# Designing a nanobody against Hirschia Skp

The binder covers a largely helical surface of the outer membrane chaperone Skp (OmpH) from Hirschia, where charged and polar side chains alternate with hydrophobic ones. It is a nanobody of 118 residues, numbered sequentially along the chain rather than by an antibody scheme. All structures and binding outcomes here come from computation, and none is measured.

Target sequence: MSLKKLIVAFSTLFLLSPAVMQATAQTNVIVIDQAKIMTQSKAGKDVTKKLNNIAEQINKELKPSADSLQAEGQSLQTTLAPLNQNAIAQDKALVTRIQNFEKRRVELQKTQQKRAAELELTRRDAWQKFFVALEPALQAAITETSADIVIDRSSTIHTGEGVDQTDLIISKLDASTPTISVTKQSLPVPKN

Starting nanobody: QVQLQESGGGLVQPGGSLRLSCIASGRTSSIAIMGWFRQVPGKERTFVSGIGLLLGFTYYVNSVKGRFTISRDRAKNTVYLQMNSLKPEDTAVYYCAAKDSSGKLTYWGQGTQVTVSS

Modelled complex:
Amino acid sequence: MSLKKLIVAFSTLFLLSPAVMQATAQTNVIVIDQAKIMTQSKAGKDVTKKLNNIAEQINKELKPSADSLQAEGQSLQTTLAPLNQNAIAQDKALVTRIQNFEKRRVELQKTQQKRAAELELTRRDAWQKFFVALEPALQAAITETSADIVIDRSSTIHTGEGVDQTDLIISKLDASTPTISVTKQSLPVPKN
Amino acid sequence: QVQLQESGGGLVQPGGSLRLSCIASGRTSSIAIMGWFRQVPGKERTFVSGIGLLLGFTYYVNSVKGRFTISRDRAKNTVYLQMNSLKPEDTAVYYCAAKDSSGKLTYWGQGTQVTVSS
Repeated sequence: MSLKKLIVAFSTLFLLSPAVMQATAQTNVIVIDQAKIMTQSKAGKDVTKKLNNIAEQINKELKPSADSLQAEGQSLQTTLAPLNQNAIAQDKALVTRIQNFEKRRVELQKTQQKRAAELELTRRDAWQKFFVALEPALQAAITETSADIVIDRSSTIHTGEGVDQTDLIISKLDASTPTISVTKQSLPVPKN
Repeated sequence: QVQLQESGGGLVQPGGSLRLSCIASGRTSSIAIMGWFRQVPGKERTFVSGIGLLLGFTYYVNSVKGRFTISRDRAKNTVYLQMNSLKPEDTAVYYCAAKDSSGKLTYWGQGTQVTVSS
């Protein structure tokens, strides 16, 4: 039986044009929780741990000066309590001691402000590295899910369970970049 | 299967500016980060700057912050490094680099020489 005889028998079927099927575009939207990625990924935990260690180191470095200044302040308060202003003003050694205490207090405050600003720069630098490292994981998740749109969870009112891909991104980030190097930032500050 | 082509290197006086370009071709959908490294003879290749192609996050090594600016043109698959206030220590071969979706550094350009000399 030849195919040509079947073609003639299908002449009425040939007049039935195939229906043009309009493909409906399916928009694939995924939701990610950036805050969860920062707090629960290995890289995010590593950044947080290293920043906390730096903050703790700064406190340890400043503690001797802070304790010494507090002790001098208490000693001065005790020494000054029975004295009037005239007695204080006539005691040159006491006046010098008060002036040195105030100078040390101002210097410690400036050092504390500088170290706090340096820690904030270090925090910003570390999280910039983290977000650069996140790019491949996000790209891989977009490719795997065929996502057309990615929305952060903080920008949504409602998300169904099937659209949240946060754990997928964390899994990919943990595989590619489990740690982030943290570089201490310095301020060169001779001000006033 | 990604090819990277740098351009824009050259000789410049201290304080001068150069703009490096890197055009990506081939299977560019597989790349996630592009950036720049530099190498001084006798030393290891070191990171300079990077940019995420999807979200545009940037990062710079401290020695170039405030002087160099990385940017992208997504339509042209091109990354730029604007280098201002150039110093003699910026003299190096500058390499364009790209990381794929796995997060590994996969592709390199041939490099372009930047020389900062009076």

The covered surface runs mainly from target Asp125 to Ala140, with an outlying contact at Gln185 in a loop. CDR2 supplies much of the starting interface, joined by CDR1, CDR3 and two framework residues. Each round mutates the incumbent, the best design so far, and is judged against it.

## Round 1: Leu54→Asp

When you put Leu54→Asp into the binder, predicted affinity falls sharply. Leu54, in CDR2, packs against target Leu138 and hydrogen-bonds through its backbone to target Glu135. The mutant has no reliable pose. Aspartate probably suits neither neighbour, offering little hydrophobic surface to the leucine and a like charge to the glutamate.

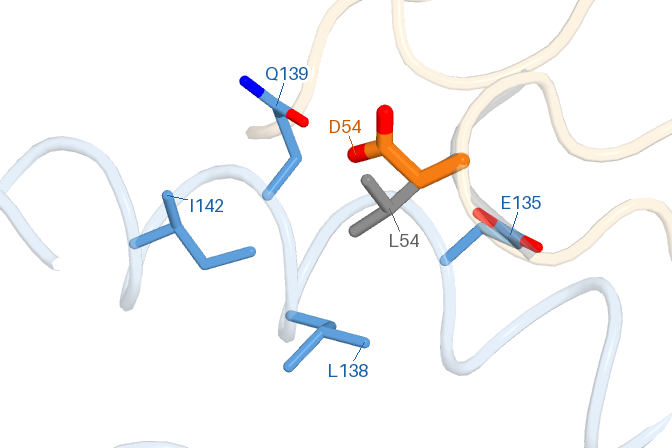
Leu54→Asp is overlaid on the incumbent's pose near Glu135, Leu138, Gln139 and Ile142, with the old side chain gray, the new one orange and target residues blue. These views use one predicted model apiece and draw its polar contacts as dashes; the text follows the consensus of the predictions, so the two can differ.

## Round 2: Ser102→Thr

The Ser102→Thr variant is predicted to bind about as well as the incumbent. Either side chain at this CDR3 position only grazes target Pro136 and Ser176, so the added methyl seems to have little to act on. Serine stays.

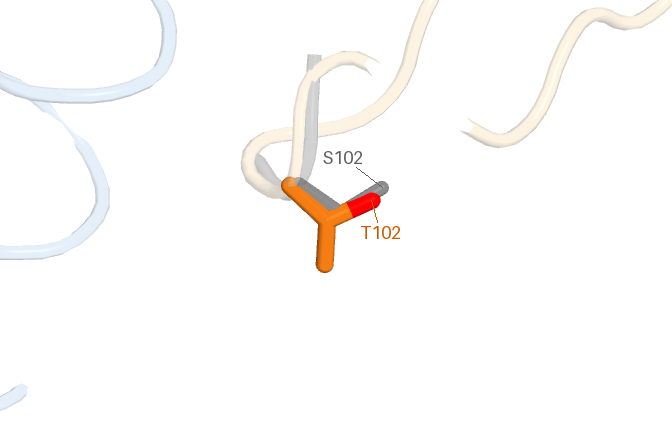
Ser102→Thr is shown with no target residue near enough to draw.

## Round 3: Gly52→Glu

If Gly52→Glu is applied, binding is expected to drop steeply. Gly52 in CDR2 just brushes target Glu135, and its replacement leaves no dependable pose. A long, acidic side chain here plausibly crowds the loop or repels that glutamate.

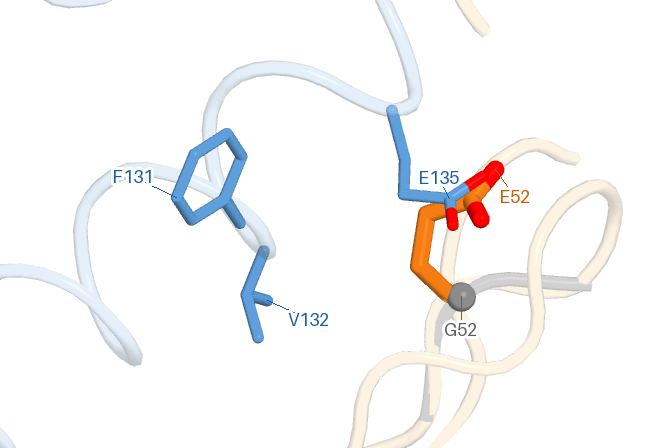
Gly52→Glu is overlaid on the incumbent's pose beside target Phe131, Val132 and Glu135.

## Round 4: Tyr59→Phe

The complex bearing Tyr59→Phe is likely far looser than the incumbent's. Tyr59 in CDR2 hydrogen-bonds to target Asp125 and rests against Asp125 and Lys129. The mutant cannot be placed with confidence. A large ring stripped of its hydroxyl may sit poorly among these charges, although that does not show that the hydrogen bond itself is required.

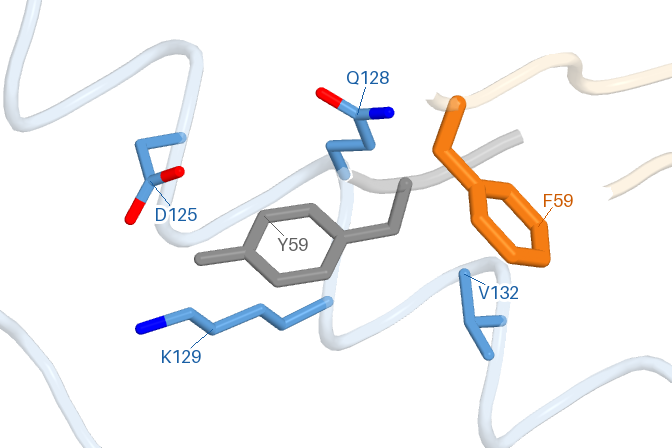
Tyr59→Phe is shown with target Asp125, Gln128, Lys129 and Val132.

## Round 5: Leu55→Phe + Gly103→Ser

The Leu55→Phe + Gly103→Ser mutant is predicted to bind much less avidly than the incumbent. Leu55 in CDR2 lies against target Glu135 and Leu138, with a backbone hydrogen bond to Glu135, while Gly103 in CDR3 skims target Pro136 and Ser176. No trustworthy pose emerges. The ring may be too bulky, or CDR3 may need glycine's flexibility, and the pair cannot separate these explanations.

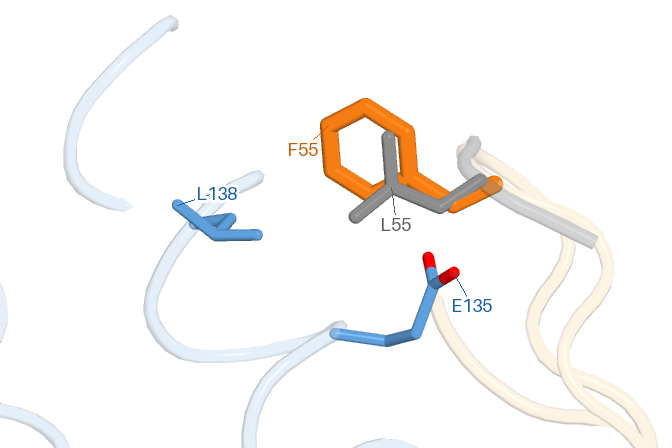
Leu55→Phe is shown beside target Glu135 and Leu138.

## Round 6: Phe57→Met + Tyr59→Asn

Phe57→Met + Tyr59→Asn in the binder: likely a better binder than the incumbent. In CDR2, flexible Met57 keeps phenylalanine's contact with target Phe131 and also reaches target Gln128. Asn59 still touches target Lys129 but gives up Asp125, so tyrosine's hydrogen bond is dispensable in this setting. Neither mutation can take the credit alone, and both enter the new incumbent.

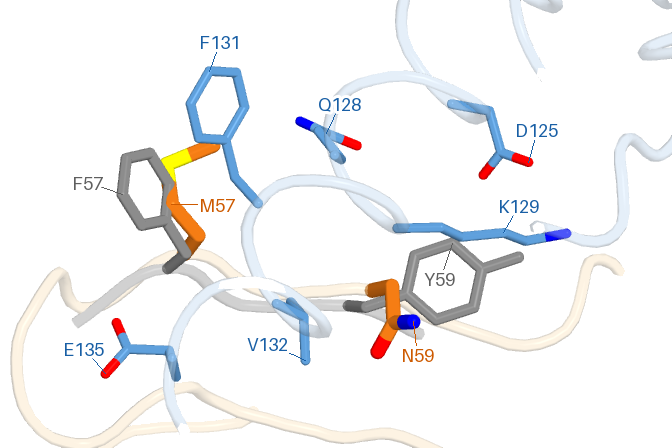
Phe57→Met and Tyr59→Asn are shown with target Asp125, Gln128, Lys129, Phe131, Val132 and Glu135.

## Round 7: Asn59→Val

When you put Asn59→Val into the binder, predicted affinity rises. Valine retains the contact with target Lys129 and adds target Val132. A compact hydrocarbon probably suits both that valine and the nonpolar stem of the lysine. Since phenylalanine fared badly here, size and shape seem to matter as well as hydrophobicity. Val59 is carried forward.

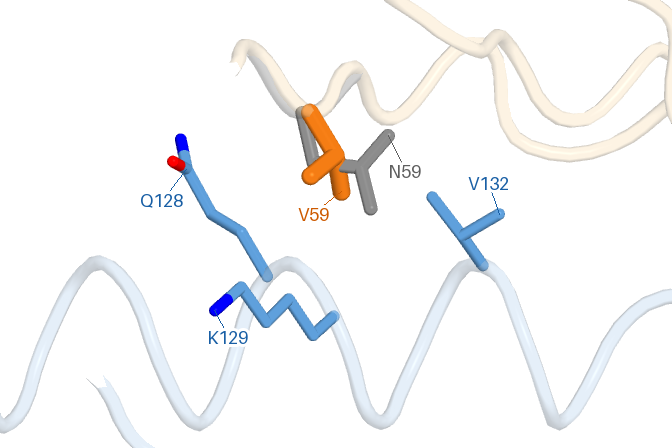
Asn59→Val is shown beside target Gln128, Lys129 and Val132.

## Round 8: Leu54→Lys

Built from the new incumbent, the Leu54→Lys variant is predicted to be by far the weaker binder. Leucine's packing on target Leu138 and backbone bond to Glu135 give way to an uncertain pose. Lysine could in principle pair with the glutamate, but charges of both signs have now fared badly, which suggests that the site prefers a nonpolar side chain.

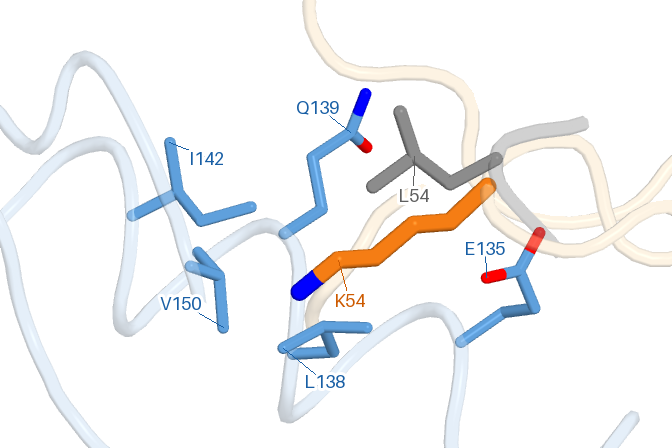
Leu54→Lys is overlaid on the incumbent's pose near target Glu135, Leu138, Gln139, Ile142 and Val150.

## Round 9: Ile33→Val

If Ile33→Val is applied, binding is expected to stay roughly flat. In the incumbent, this CDR1 residue packs against target Val132 and Pro136. Valine holds both and adds Glu135, while binder Met57 loses target Gln128. The shorter branched hydrocarbon appears sufficient but brings no clear gain, so isoleucine remains.

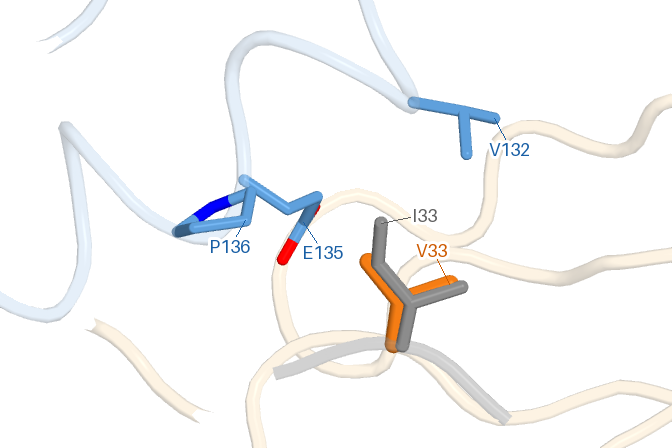
Ile33→Val is shown with target Val132, Glu135 and Pro136.

## Round 10: Ile33→Thr

The complex bearing Ile33→Thr is likely looser than the incumbent's. Threonine keeps target Pro136 and picks up Glu135, but loses Val132. It has nearly valine's shape, with a hydroxyl replacing a methyl, so the comparison with round 9 points to nonpolar contact with Val132 as the useful feature.

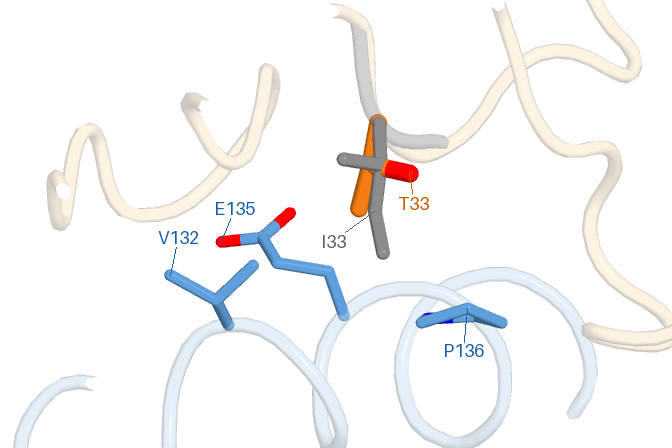
Ile33→Thr is shown with target Val132, Glu135 and Pro136.

## Round 11: Thr58→Val + Ser101→Gly

The Thr58→Val + Ser101→Gly mutant is predicted to bind less avidly than the incumbent. Position 58 in CDR2 makes only glancing contact with target Gln128 and Val132, before and after. In CDR3, Ser101 packs on target Ala140, whereas glycine merely brushes Pro136, Ala137 and Ala140. That lost packing may be the cost, but neither mutation is tested alone.

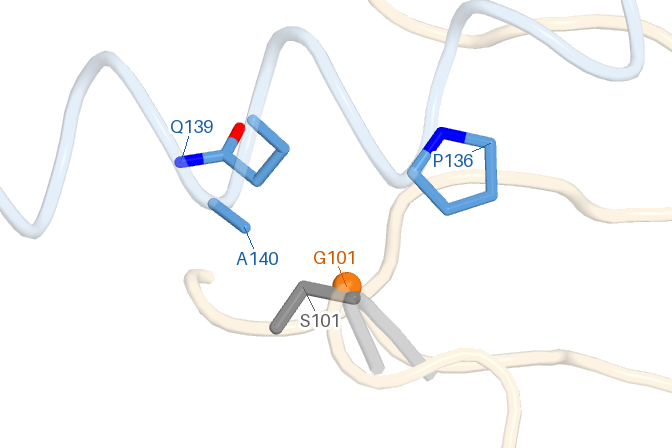
Ser101→Gly is shown near target Pro136, Gln139 and Ala140.

## Round 12: Ser101→Pro

Ser101→Pro in the binder: likely a much poorer binder than the incumbent. Proline preserves the contact with target Ala140, although binder Ala32 in CDR1 loses target Glu135. So small a change in contacts hardly explains so large a drop. Proline's constrained backbone may distort CDR3.

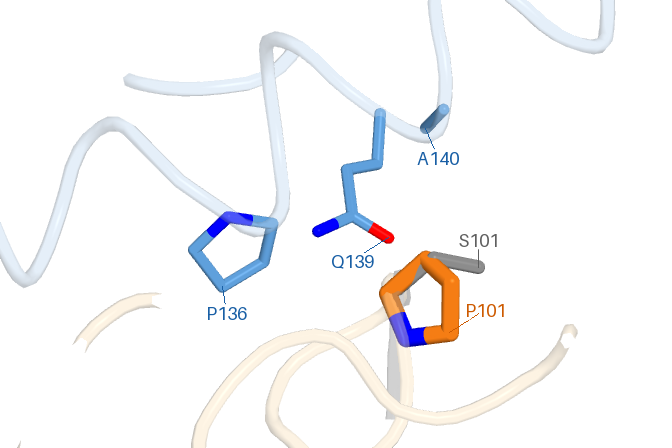
Ser101→Pro is shown near target Pro136, Gln139 and Ala140.

## Round 13: Leu54→Tyr

When you put Leu54→Tyr into the binder, predicted affinity falls a long way. The backbone bond to target Glu135 survives, but the ring packs on target Gln139 and Ile142 instead of Leu138. These new contacts apparently do not replace the old one. Taken with aspartate and lysine, tyrosine suggests a site that favors leucine's size and aliphatic character.

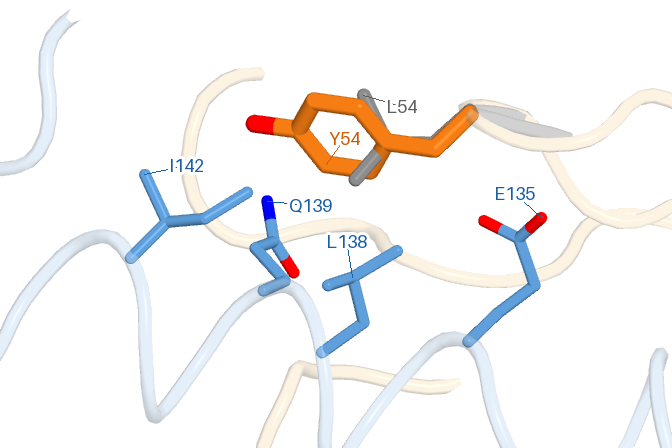
Leu54→Tyr is shown among target Glu135, Leu138, Gln139 and Ile142.

## Round 14: Met57→Tyr

The Met57→Tyr variant is predicted to be a stronger binder than the incumbent. Tyrosine keeps methionine's partners, target Gln128 and Phe131, and neighbouring binder Thr58 gains a backbone hydrogen bond to Gln128. The rigid ring may fit well against Phe131 and settle the loop where that bond can form. Tyr57 joins the incumbent.

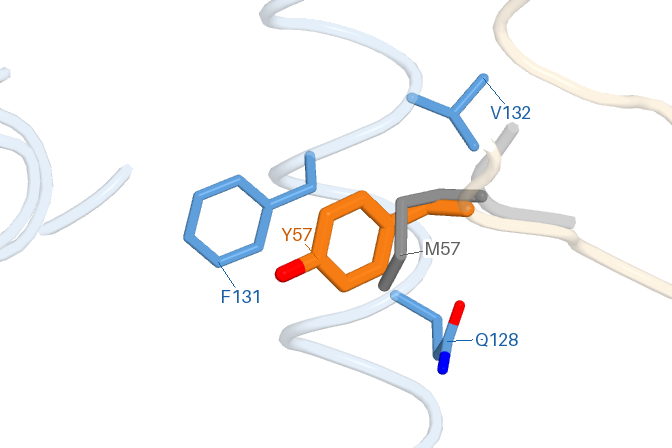
Met57→Tyr is shown with target Gln128, Phe131 and Val132.

## Round 15: Leu55→Val + Asp100→Asn

If Leu55→Val + Asp100→Asn is applied, binding is expected to go down. Val55 keeps the backbone bond to target Glu135 but packs on that residue instead of Leu138. Position 100 in CDR3 only grazes target Pro136 in either form.

Other contacts shift too. Binder Leu54 gains target Ile142, Tyr57 gains Val132, and Gly56 forms a backbone bond to Glu135. Meanwhile, binder Ala32 loses Glu135 and Thr58 loses its bond to Gln128. The shorter side chain at 55 may reseat CDR2, though an effect of Asn100 cannot be excluded. Neither mutation is kept.

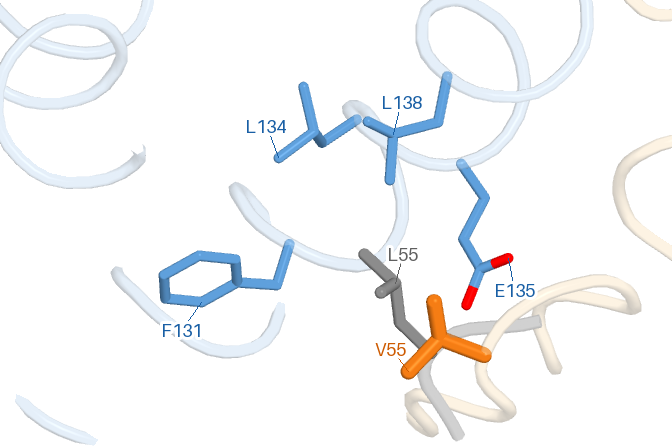
Leu55→Val is shown with target Phe131, Leu134, Glu135 and Leu138.

## What the target asks of a binder

The best design is the incumbent from round 14, which differs from the start by Phe57→Tyr + Tyr59→Val. It is predicted to bind far better than the starting nanobody, with a confidently modelled interface.

Final nanobody: QVQLQESGGGLVQPGGSLRLSCIASGRTSSIAIMGWFRQVPGKERTFVSGIGLLLGYTVYVNSVKGRFTISRDRAKNTVYLQMNSLKPEDTAVYYCAAKDSSGKLTYWGQGTQVTVSS

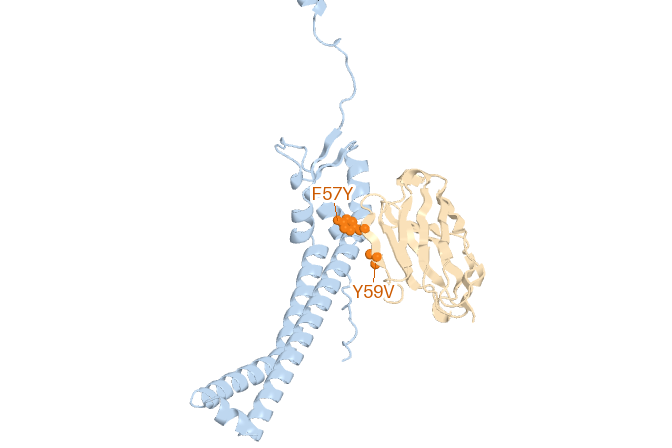
The whole final complex is shown with the target pale blue, the binder pale orange and the side chains that differ from the start as orange spheres.

The predictions favor an interface carried by CDR2. The backbone of binder Leu53, Leu54 and Leu55 hydrogen-bonds to target Glu135, while the last two leucines cover Leu138. Binder position 57 does best with tyrosine against target Gln128 and Phe131, accompanied by Thr58's backbone bond to Gln128. Position 59 favors compact valine against target Lys129 and Val132.

In CDR1, position 33 favors isoleucine or valine against target Val132 and Pro136. Serine remains the preferred residue at 101 in CDR3, finally resting on target Gln139. Framework Asn62 and Lys65 hydrogen-bond to target Gln185, and Lys65 forms a salt bridge with Asp125, though neither position is tested by mutation.

The predictions disfavor charge or tyrosine at binder position 54, glutamate at 52, phenylalanine at 59, threonine at 33 and proline at 101. Replacing Leu55 also looks risky, although that evidence comes only from paired mutations. Overall, they favor closely fitting, largely nonpolar side chains along the target helix, with the CDR2 backbone left in place to make its hydrogen bonds.